User: The target is L-aspartate 1-decarboxylase from Mucilaginibacter sp. OK283.

Target sequence: MLIVLKSEIQHILVTAVDPSGEDFLQLDEAILVAAKILENEKVLICSQANGARIETYVRKATSGDGTCCISGPATKLMTKGDRIGIMTFAQWGTNDSRSGYPVIINAGKGIR

Starting minibinder: GRVASVEVLSEQTYELRDPASGRTATATIRLERLRDEDGREEGAQELVIPFHSEDGVLLSSFYEQAADLAAEAVERQEALEAQQ

Structure prediction before any mutation:
């Protein structure tokens, strides 16, 4: 069994932060579907601004506005307007199908 | 990271439009097969979706459209491989 990259969202904009909230990352449902990330899935988020790496888990946002909201302790290291990476991982057997994986989405700069 | 080669299985660029705002973005739906130095697959059919948007903010309608296009691309590739 290997632990390998399942999905990665590169350079996504943090649209909001909630320092008083519980520990999670809230992502627009459309983003979750496109990246094949499930609600309550563990993710690694990485700051482009300061290199911080924080594990958290995902909650769904239904607003439809591209929400990427960091809640709880991670807000001490990441803030609104930051570009972050979001990664999730899976355990694959050597015989498991990986068709359509990893999913890599670049949501950032260099796209014009 | 022992990737030795990348094979592009399919690649198509789409212009996307958000009907509510009129904003546009592009998405390139690319399927890649990665192999290491020994010829072993590192990823079976990597799905890569680079977006481009005017302000760098991607609206949920763009993700929705890209997800549909990506699913179609994977399905087409799987059908082609089943014929082999």
């Amino acid at each position: 069994m290997l632990i390998v990259l399942k999905s990665e969202i590169q350079h996504i904009l943090v649209t909001a932060v909630d320092p008083s909230g519980e520990d999670f990352l809230q992502l627009d449902e459309a983003i979750l579907v496109a990246a094949k990330i499930l609600e309550n899935e563990k993710v690694l988020i990485c700051s482009q601004a300061n290199g911080a790496r924080i594990e958290t888990y995902v909650r769904k946002a239904t607003s439809g506005d591209g929400t990427c909201c960091i809640s709880g302790p991670a807000t001490k290291l990441m803030t609104k307007g930051d570009r972050i990476g979001i990664m999730t991982f899976a355990q694959w057997g050597t015989n498991d199908s990986r068709s359509g994986y990893p999913v890599i989405i670049n949501a950032g700069k260099g796209i014009r | 990271g022992r990737v030795a080669s990348v094979e592009v299985l399919s690649e198509q660029t789409y212009e996307l439009r958000d009907p509510a705002s009129g904003r546009t973005a592009t998405a390139t739906i690319r399927l890649e097969r990665l192999r290491d130095e020994d010829g072993r697959e590192e990823g079976a059919q990597e799905l890569v979706i680079p977006f481009h948007s005017e302000d760098g903010v991607l609206l949920s309608s763009f993700y929705e459209q890209a997800a549909d296009l990506a699913a179609e691309a994977v399905e087409r590739q799987e059908a082609l491989e089943a014929q082999q």

All structures and binding outcomes here are computed, not measured.

The first step is P50→D + S53→D + D55→G. Binder P50, on strand 3, grazes target N106, while loop residues S53 and D55 make no lasting contact. Does this variant show enhanced affinity over the start?

Reply: No, predicted affinity is greatly diminished, and no reliable binding arrangement emerges. Aspartate generally suits strands poorly, but the three swaps cannot be separated. The starting design remains the template.

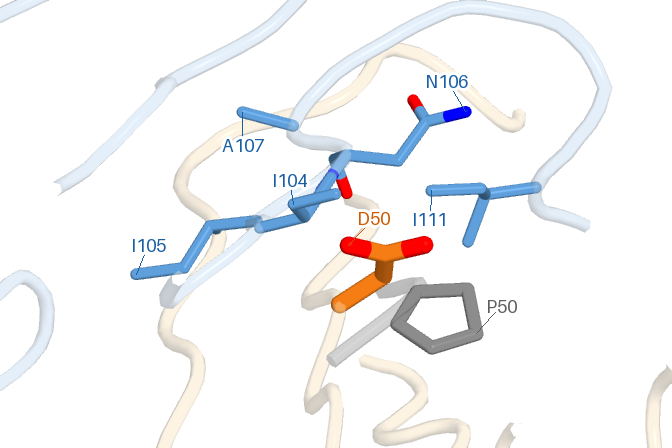
P50→D overlaid on the earlier pose, with the old side chain gray, the new one orange, and target I104, I105, N106, A107 and I111 blue. These views use one predicted model apiece and draw its polar contacts as dashes; some don't hold up in repeat predictions, and the text doesn't count them.

User: On strand 3, E46 rests on target I104, I49 meets target I105, and H52 brushes target R112. With E46→F + I49→L + H52→M, does the binder become less sticky?

Reply: Yes, it is predicted to be far less sticky, with no dependable placement. Extra hydrophobicity is apparently no substitute for fit.

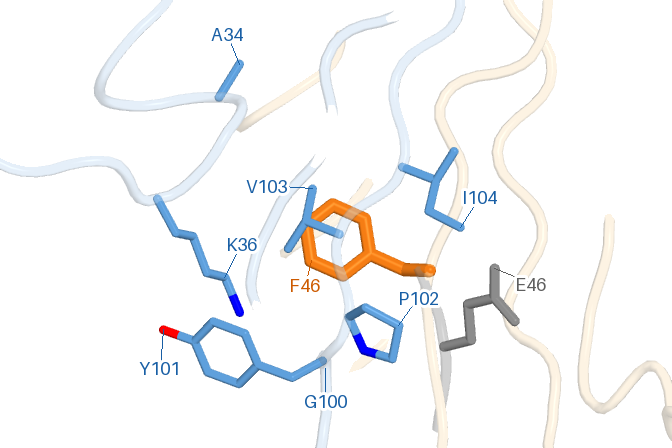
E46→F overlaid on the earlier pose, near target Y101, P102 and I104.

User: L47, also on strand 3, shares a backbone hydrogen bond with target I104. Evaluate how L47→V affects the binder.

Reply: It probably outperforms the template, and the swap is kept. V47 retains that bond, adds a backbone bond to target P102, and nestles against target G100 and V103. Compact, beta-branched valine favors strands, which may help the two backbones pair.

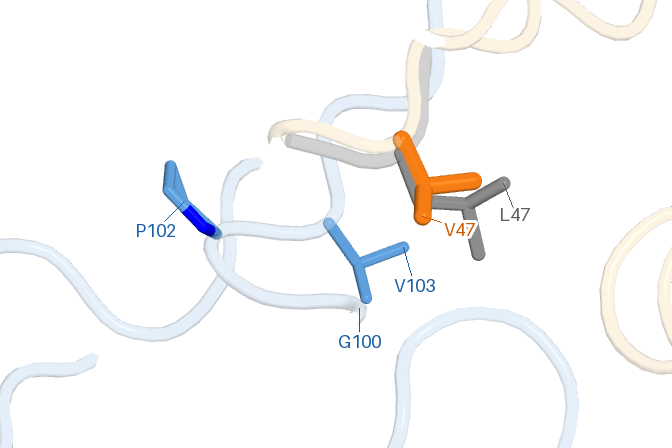
L47→V beside target G100, P102 and V103.

User: V47 has those contacts, I49 touches target I105 and pairs with the backbone of target I104 and N106, and P50 skims that N106. Is V47→A + I49→Q + P50→E a help, a hindrance, or neither?

Reply: A predicted hindrance, leaving the binder's placement uncertain. Shrinking one hydrophobic side chain and making another polar could weaken the packing, though neither is tested alone.

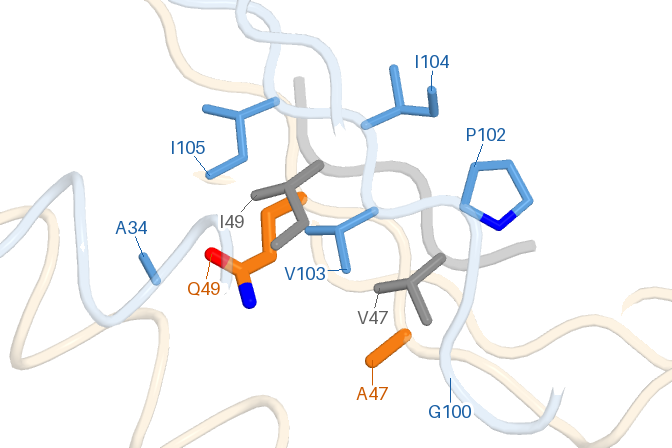
I49→Q and V47→A with target G100, V103, I104 and I105.

User: V48, on strand 3, lies against target I104. Verdict on V48→T?

Reply: Strongly detrimental in the prediction, with no convincing complex. Threonine is shaped much like valine, so the likely problem is a hydroxyl replacing a methyl beside a nonpolar partner.

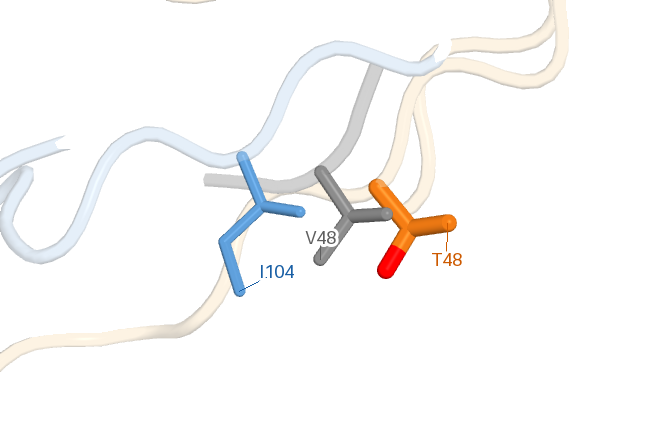
V48→T overlaid on the earlier pose, beside target I104.

User: Loop residue Q45 hydrogen-bonds to target S99 and pairs with the backbone of target G100 and Y101. V47 sits against target G100 and V103, and the backbone of loop residue G56 bonds to target R83. Does Q45→Y + V47→Y + G56→Y enhance affinity?

Reply: No, computed affinity is sharply diminished, and the contacts cannot be assigned. Any of the three rings might crowd the interface, and losing glycine could strain its loop.

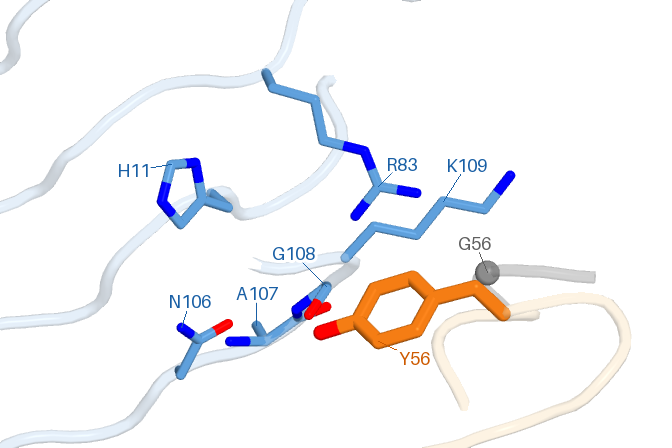
G56→Y overlaid on the earlier pose, near target H11, R83 and A107.

User: Q45 and V47 again start from those contacts, and P50 from its light touch on target N106. With Q45→L + V47→Y + P50→N, does the binder become less sticky?

Reply: Yes, much less sticky by prediction, and it finds no clear position. Tyrosine at 47 recurs from the previous step and may be too bulky, but other swaps accompany it both times.

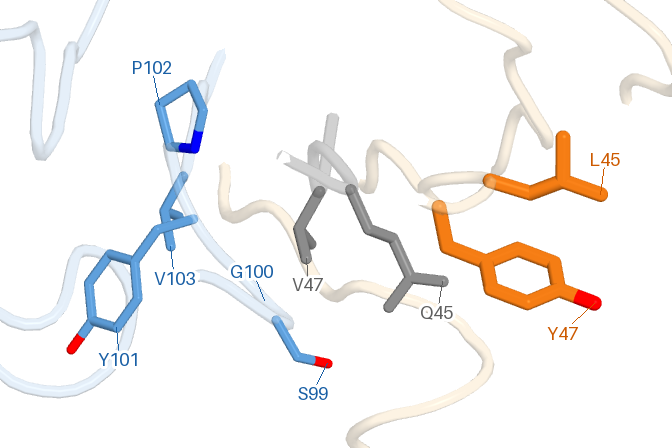
V47→Y and Q45→L overlaid on the earlier pose, along target S99 to V103.

User: Q45 bonds to target S99, E46 now leans on target P102, and Y63 on helix 1 covers target A30, I31 and A34. Evaluate Q45→I + E46→Q + Y63→L.

Reply: It probably underperforms the template by a wide margin, without a trustworthy pose. Leucine may cover the target's helix less fully than tyrosine, although either other swap could be responsible.

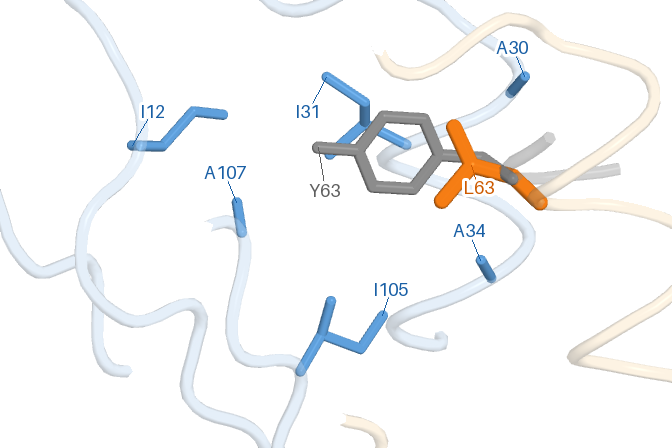
Y63→L facing target A30, I31 and A34.

User: Is E46→A alone, trimming the side chain that meets target P102, a help, a hindrance, or neither?

Reply: A major hindrance to modelled binding, with no settled arrangement. Glutamate's methylene groups may give the proline ring a surface that alanine is too short to supply.

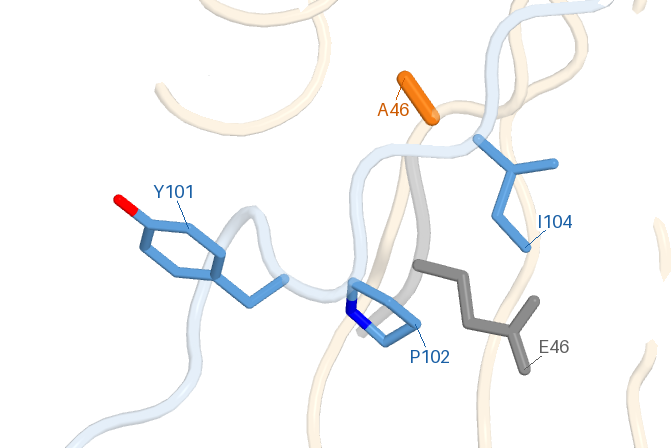
E46→A overlaid on the earlier pose, near target Y101, P102 and I104.

User: A67, on helix 1, touches target A34. Verdict on A67→Y?

Reply: Predicted to be highly detrimental, and the docking becomes uncertain. Two alanines in contact suggest closely spaced helices with little room for a ring.

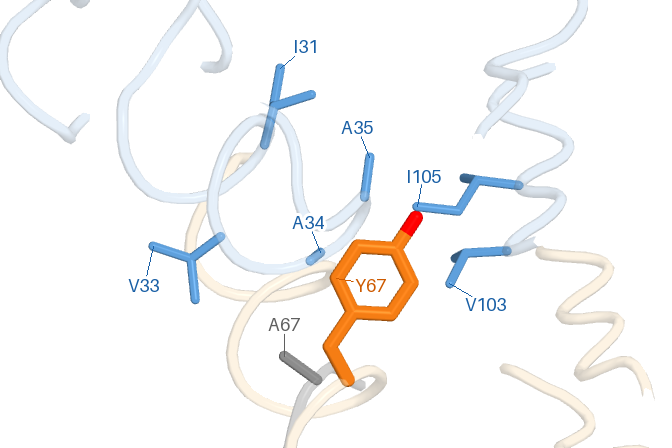
A67→Y overlaid on the earlier pose, near target I31, A34 and V103.

User: F51, on strand 3, presses on target I105 and shares a backbone bond with target N106. Does F51→Y enhance affinity?

Reply: No, expected affinity is much diminished, and no credible pose appears. The only addition is a hydroxyl, which may be costly to bury in nonpolar surroundings.

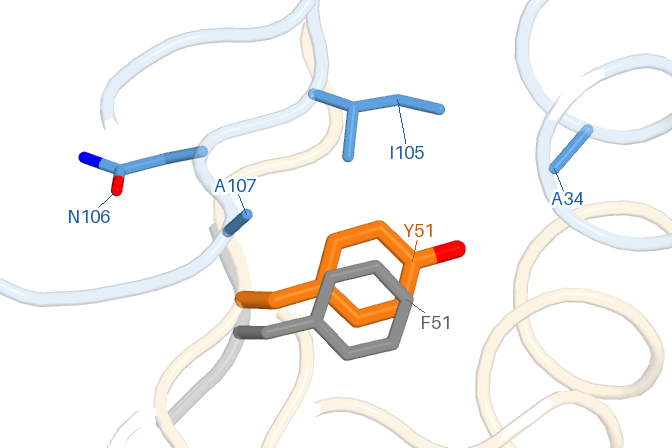
F51→Y with target A34, I105, N106 and A107.

User: Q45 and helix 1 residue E78 both hydrogen-bond to target S99, while H52 has no consistent partner. With Q45→F + H52→R + E78→R, does the binder become less sticky?

Reply: No, it is predicted to become far stickier, and all three swaps enter the template. F45 lies against target S99 and G100, keeping the backbone bonds to target G100 and Y101. R78 bonds to the backbone of target S99, while R52 makes no stable contact. A flat ring plausibly suits the backbone exposed by small loop residues, and arginine can donate to a carbonyl, but this step cannot divide the credit.

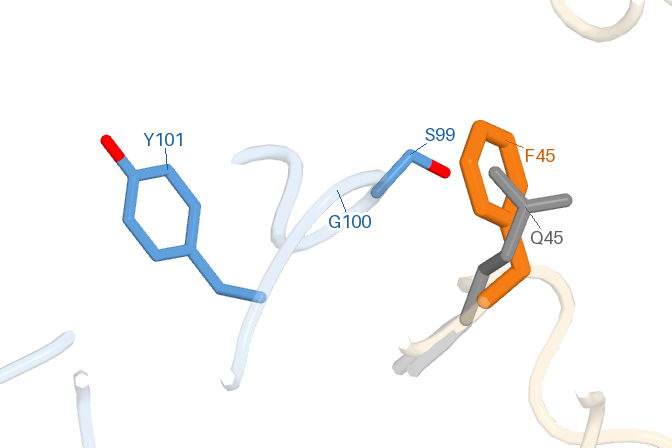
Q45→F beside target S99, G100 and Y101.

User: Evaluate F45→L, which replaces the ring lying on target S99 and G100.

Reply: It probably falls far short of the template. L45 only skims target Y101 and P102. Binder A44 loses target R98, V47 loses its packing against target G100 and V103, and binder V47 and V74 now touch target Y101. This suggests that the ring seats the target loop in a way that hydrophobicity alone cannot.

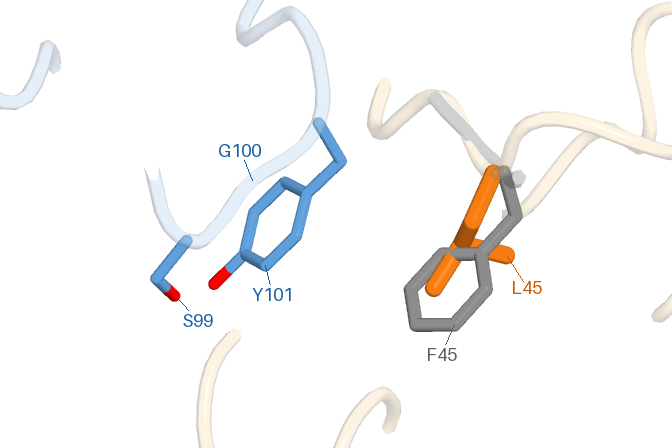
F45→L with target S99, G100 and Y101.

User: P50 makes only glancing contact with target N106 and I111. Is P50→T a help, a hindrance, or neither?

Reply: A help to predicted binding, and it joins the template. T50 packs against target N106, and binder S60 gains side-chain and backbone hydrogen bonds to target D65. Beta-branched threonine probably suits the strand better than proline. Aspartate, glutamate and asparagine lack that branching, but they appear only alongside other swaps.

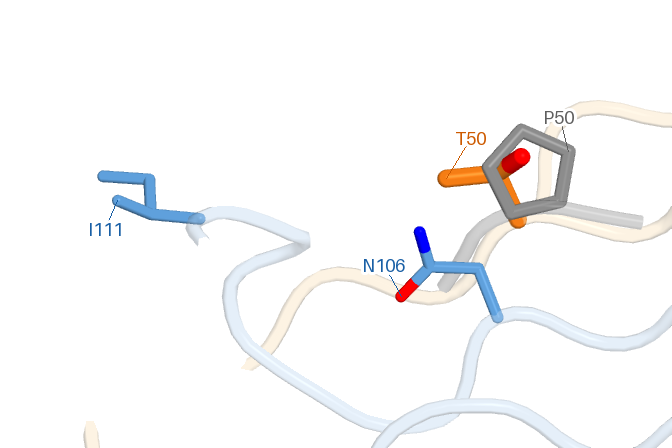
P50→T beside target N106 and I111.

User: V47 still fits against target G100 and V103, with backbone bonds to target P102 and I104. Verdict on V47→W?

Reply: Severely detrimental, as modelled. W47 reaches target K36 and bonds to the backbone of target A34. It keeps target V103 and I104 but gives up G100 and P102, and binder F45 loses its hold on target S99 and G100. The large indole seems to pry the loop away, costing more than its new contacts repay.

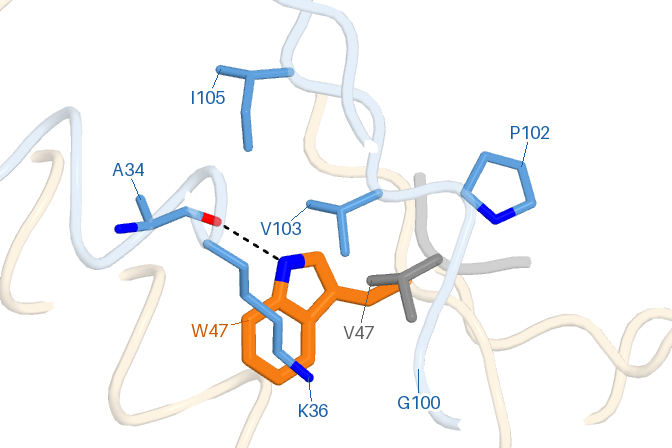
V47→W among target A34, K36, G100, P102 and V103.

User: E46 continues to rest on target P102. Does E46→R enhance affinity?

Reply: No, predicted affinity drops steeply, with no well-defined complex. Since short alanine and long arginine both fare poorly, glutamate's charge may matter, though the contacts show no salt bridge to explain it.

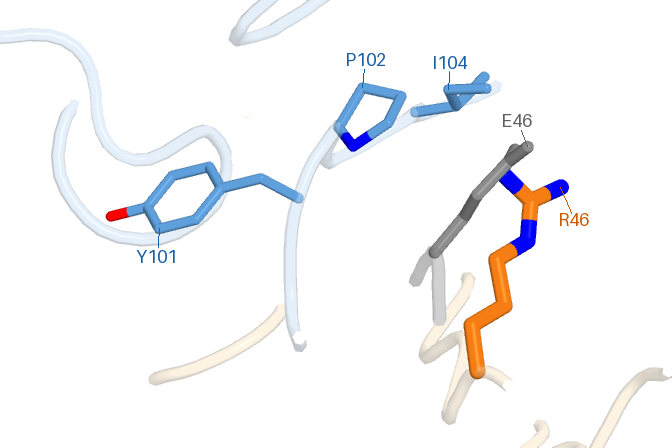
E46→R overlaid on the earlier pose, near target Y101, P102 and I104.

User: V47 contacts target G100 and V103, loop residue L59 touches target D65, and R78 bonds to the backbone of target S99. With V47→D + L59→R + R78→M, does the binder become less sticky?

Reply: Yes, far less sticky in the prediction. D47 keeps its backbone bonds and target G100 but loses target V103. R59 finds no steady partner, despite the opposite charge of target D65, and M78 touches target S99 without a hydrogen bond. Binder S60 trades its bonds to target D65 for contact with target G64. A charge at a nonpolar site and the lost bonds could each contribute.

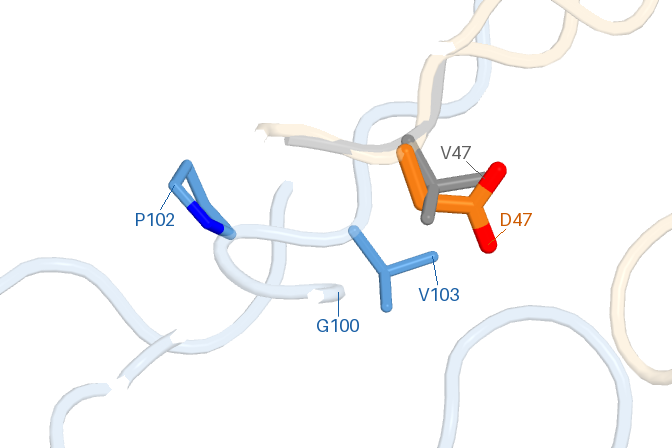
V47→D beside target G100, P102 and V103.

User: Which design is best overall?

Reply: The template carrying Q45→F + L47→V + P50→T + H52→R + E78→R. It is predicted to bind far better than the start, with a confidently modelled interface.

Final sequence: GRVASVEVLSEQTYELRDPASGRTATATIRLERLRDEDGREEGAFEVVITFRSEDGVLLSSFYEQAADLAAEAVERQRALEAQQ

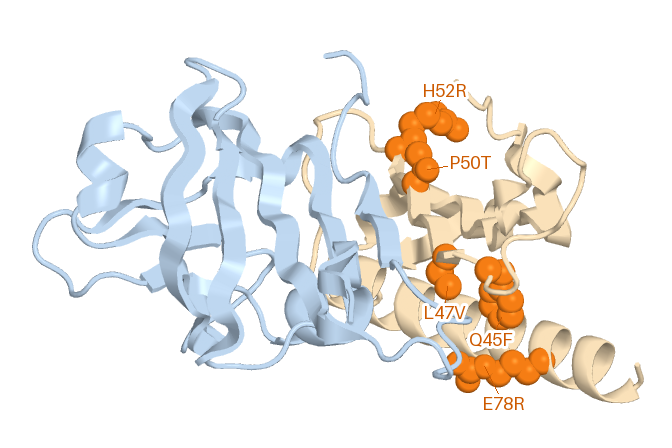
The whole final complex, with the target pale blue, the binder pale orange, and side chains that differ from the start as orange spheres.

User: What does this target want from a binder?

Reply: The predictions favor backbone pairing along target G100 to N106, supplied by binder F45, V47, I49 and F51. They prefer phenylalanine over leucine at 45, glutamate at 46, compact valines at 47 and 48, threonine over proline at 50, and a ring without a hydroxyl at 51. Hydrophobic I49 packs against target I105.

The binder's helix adds a second surface, with aromatic Y63 and small A67 against the target helix around A34. Binder S60 hydrogen-bonds to target D28 and D65, and R78 to the backbone of target S99. The roles of binder positions 49, 60, 63 and 78 are inferred from contacts, since none is changed alone.

The predictions disfavor bulk at 47 or 67, added hydroxyls at 48 or 51, alanine or arginine at 46, and possibly charge at 47. New contacts appear to be a poor trade when they loosen the hold on target S99 and G100.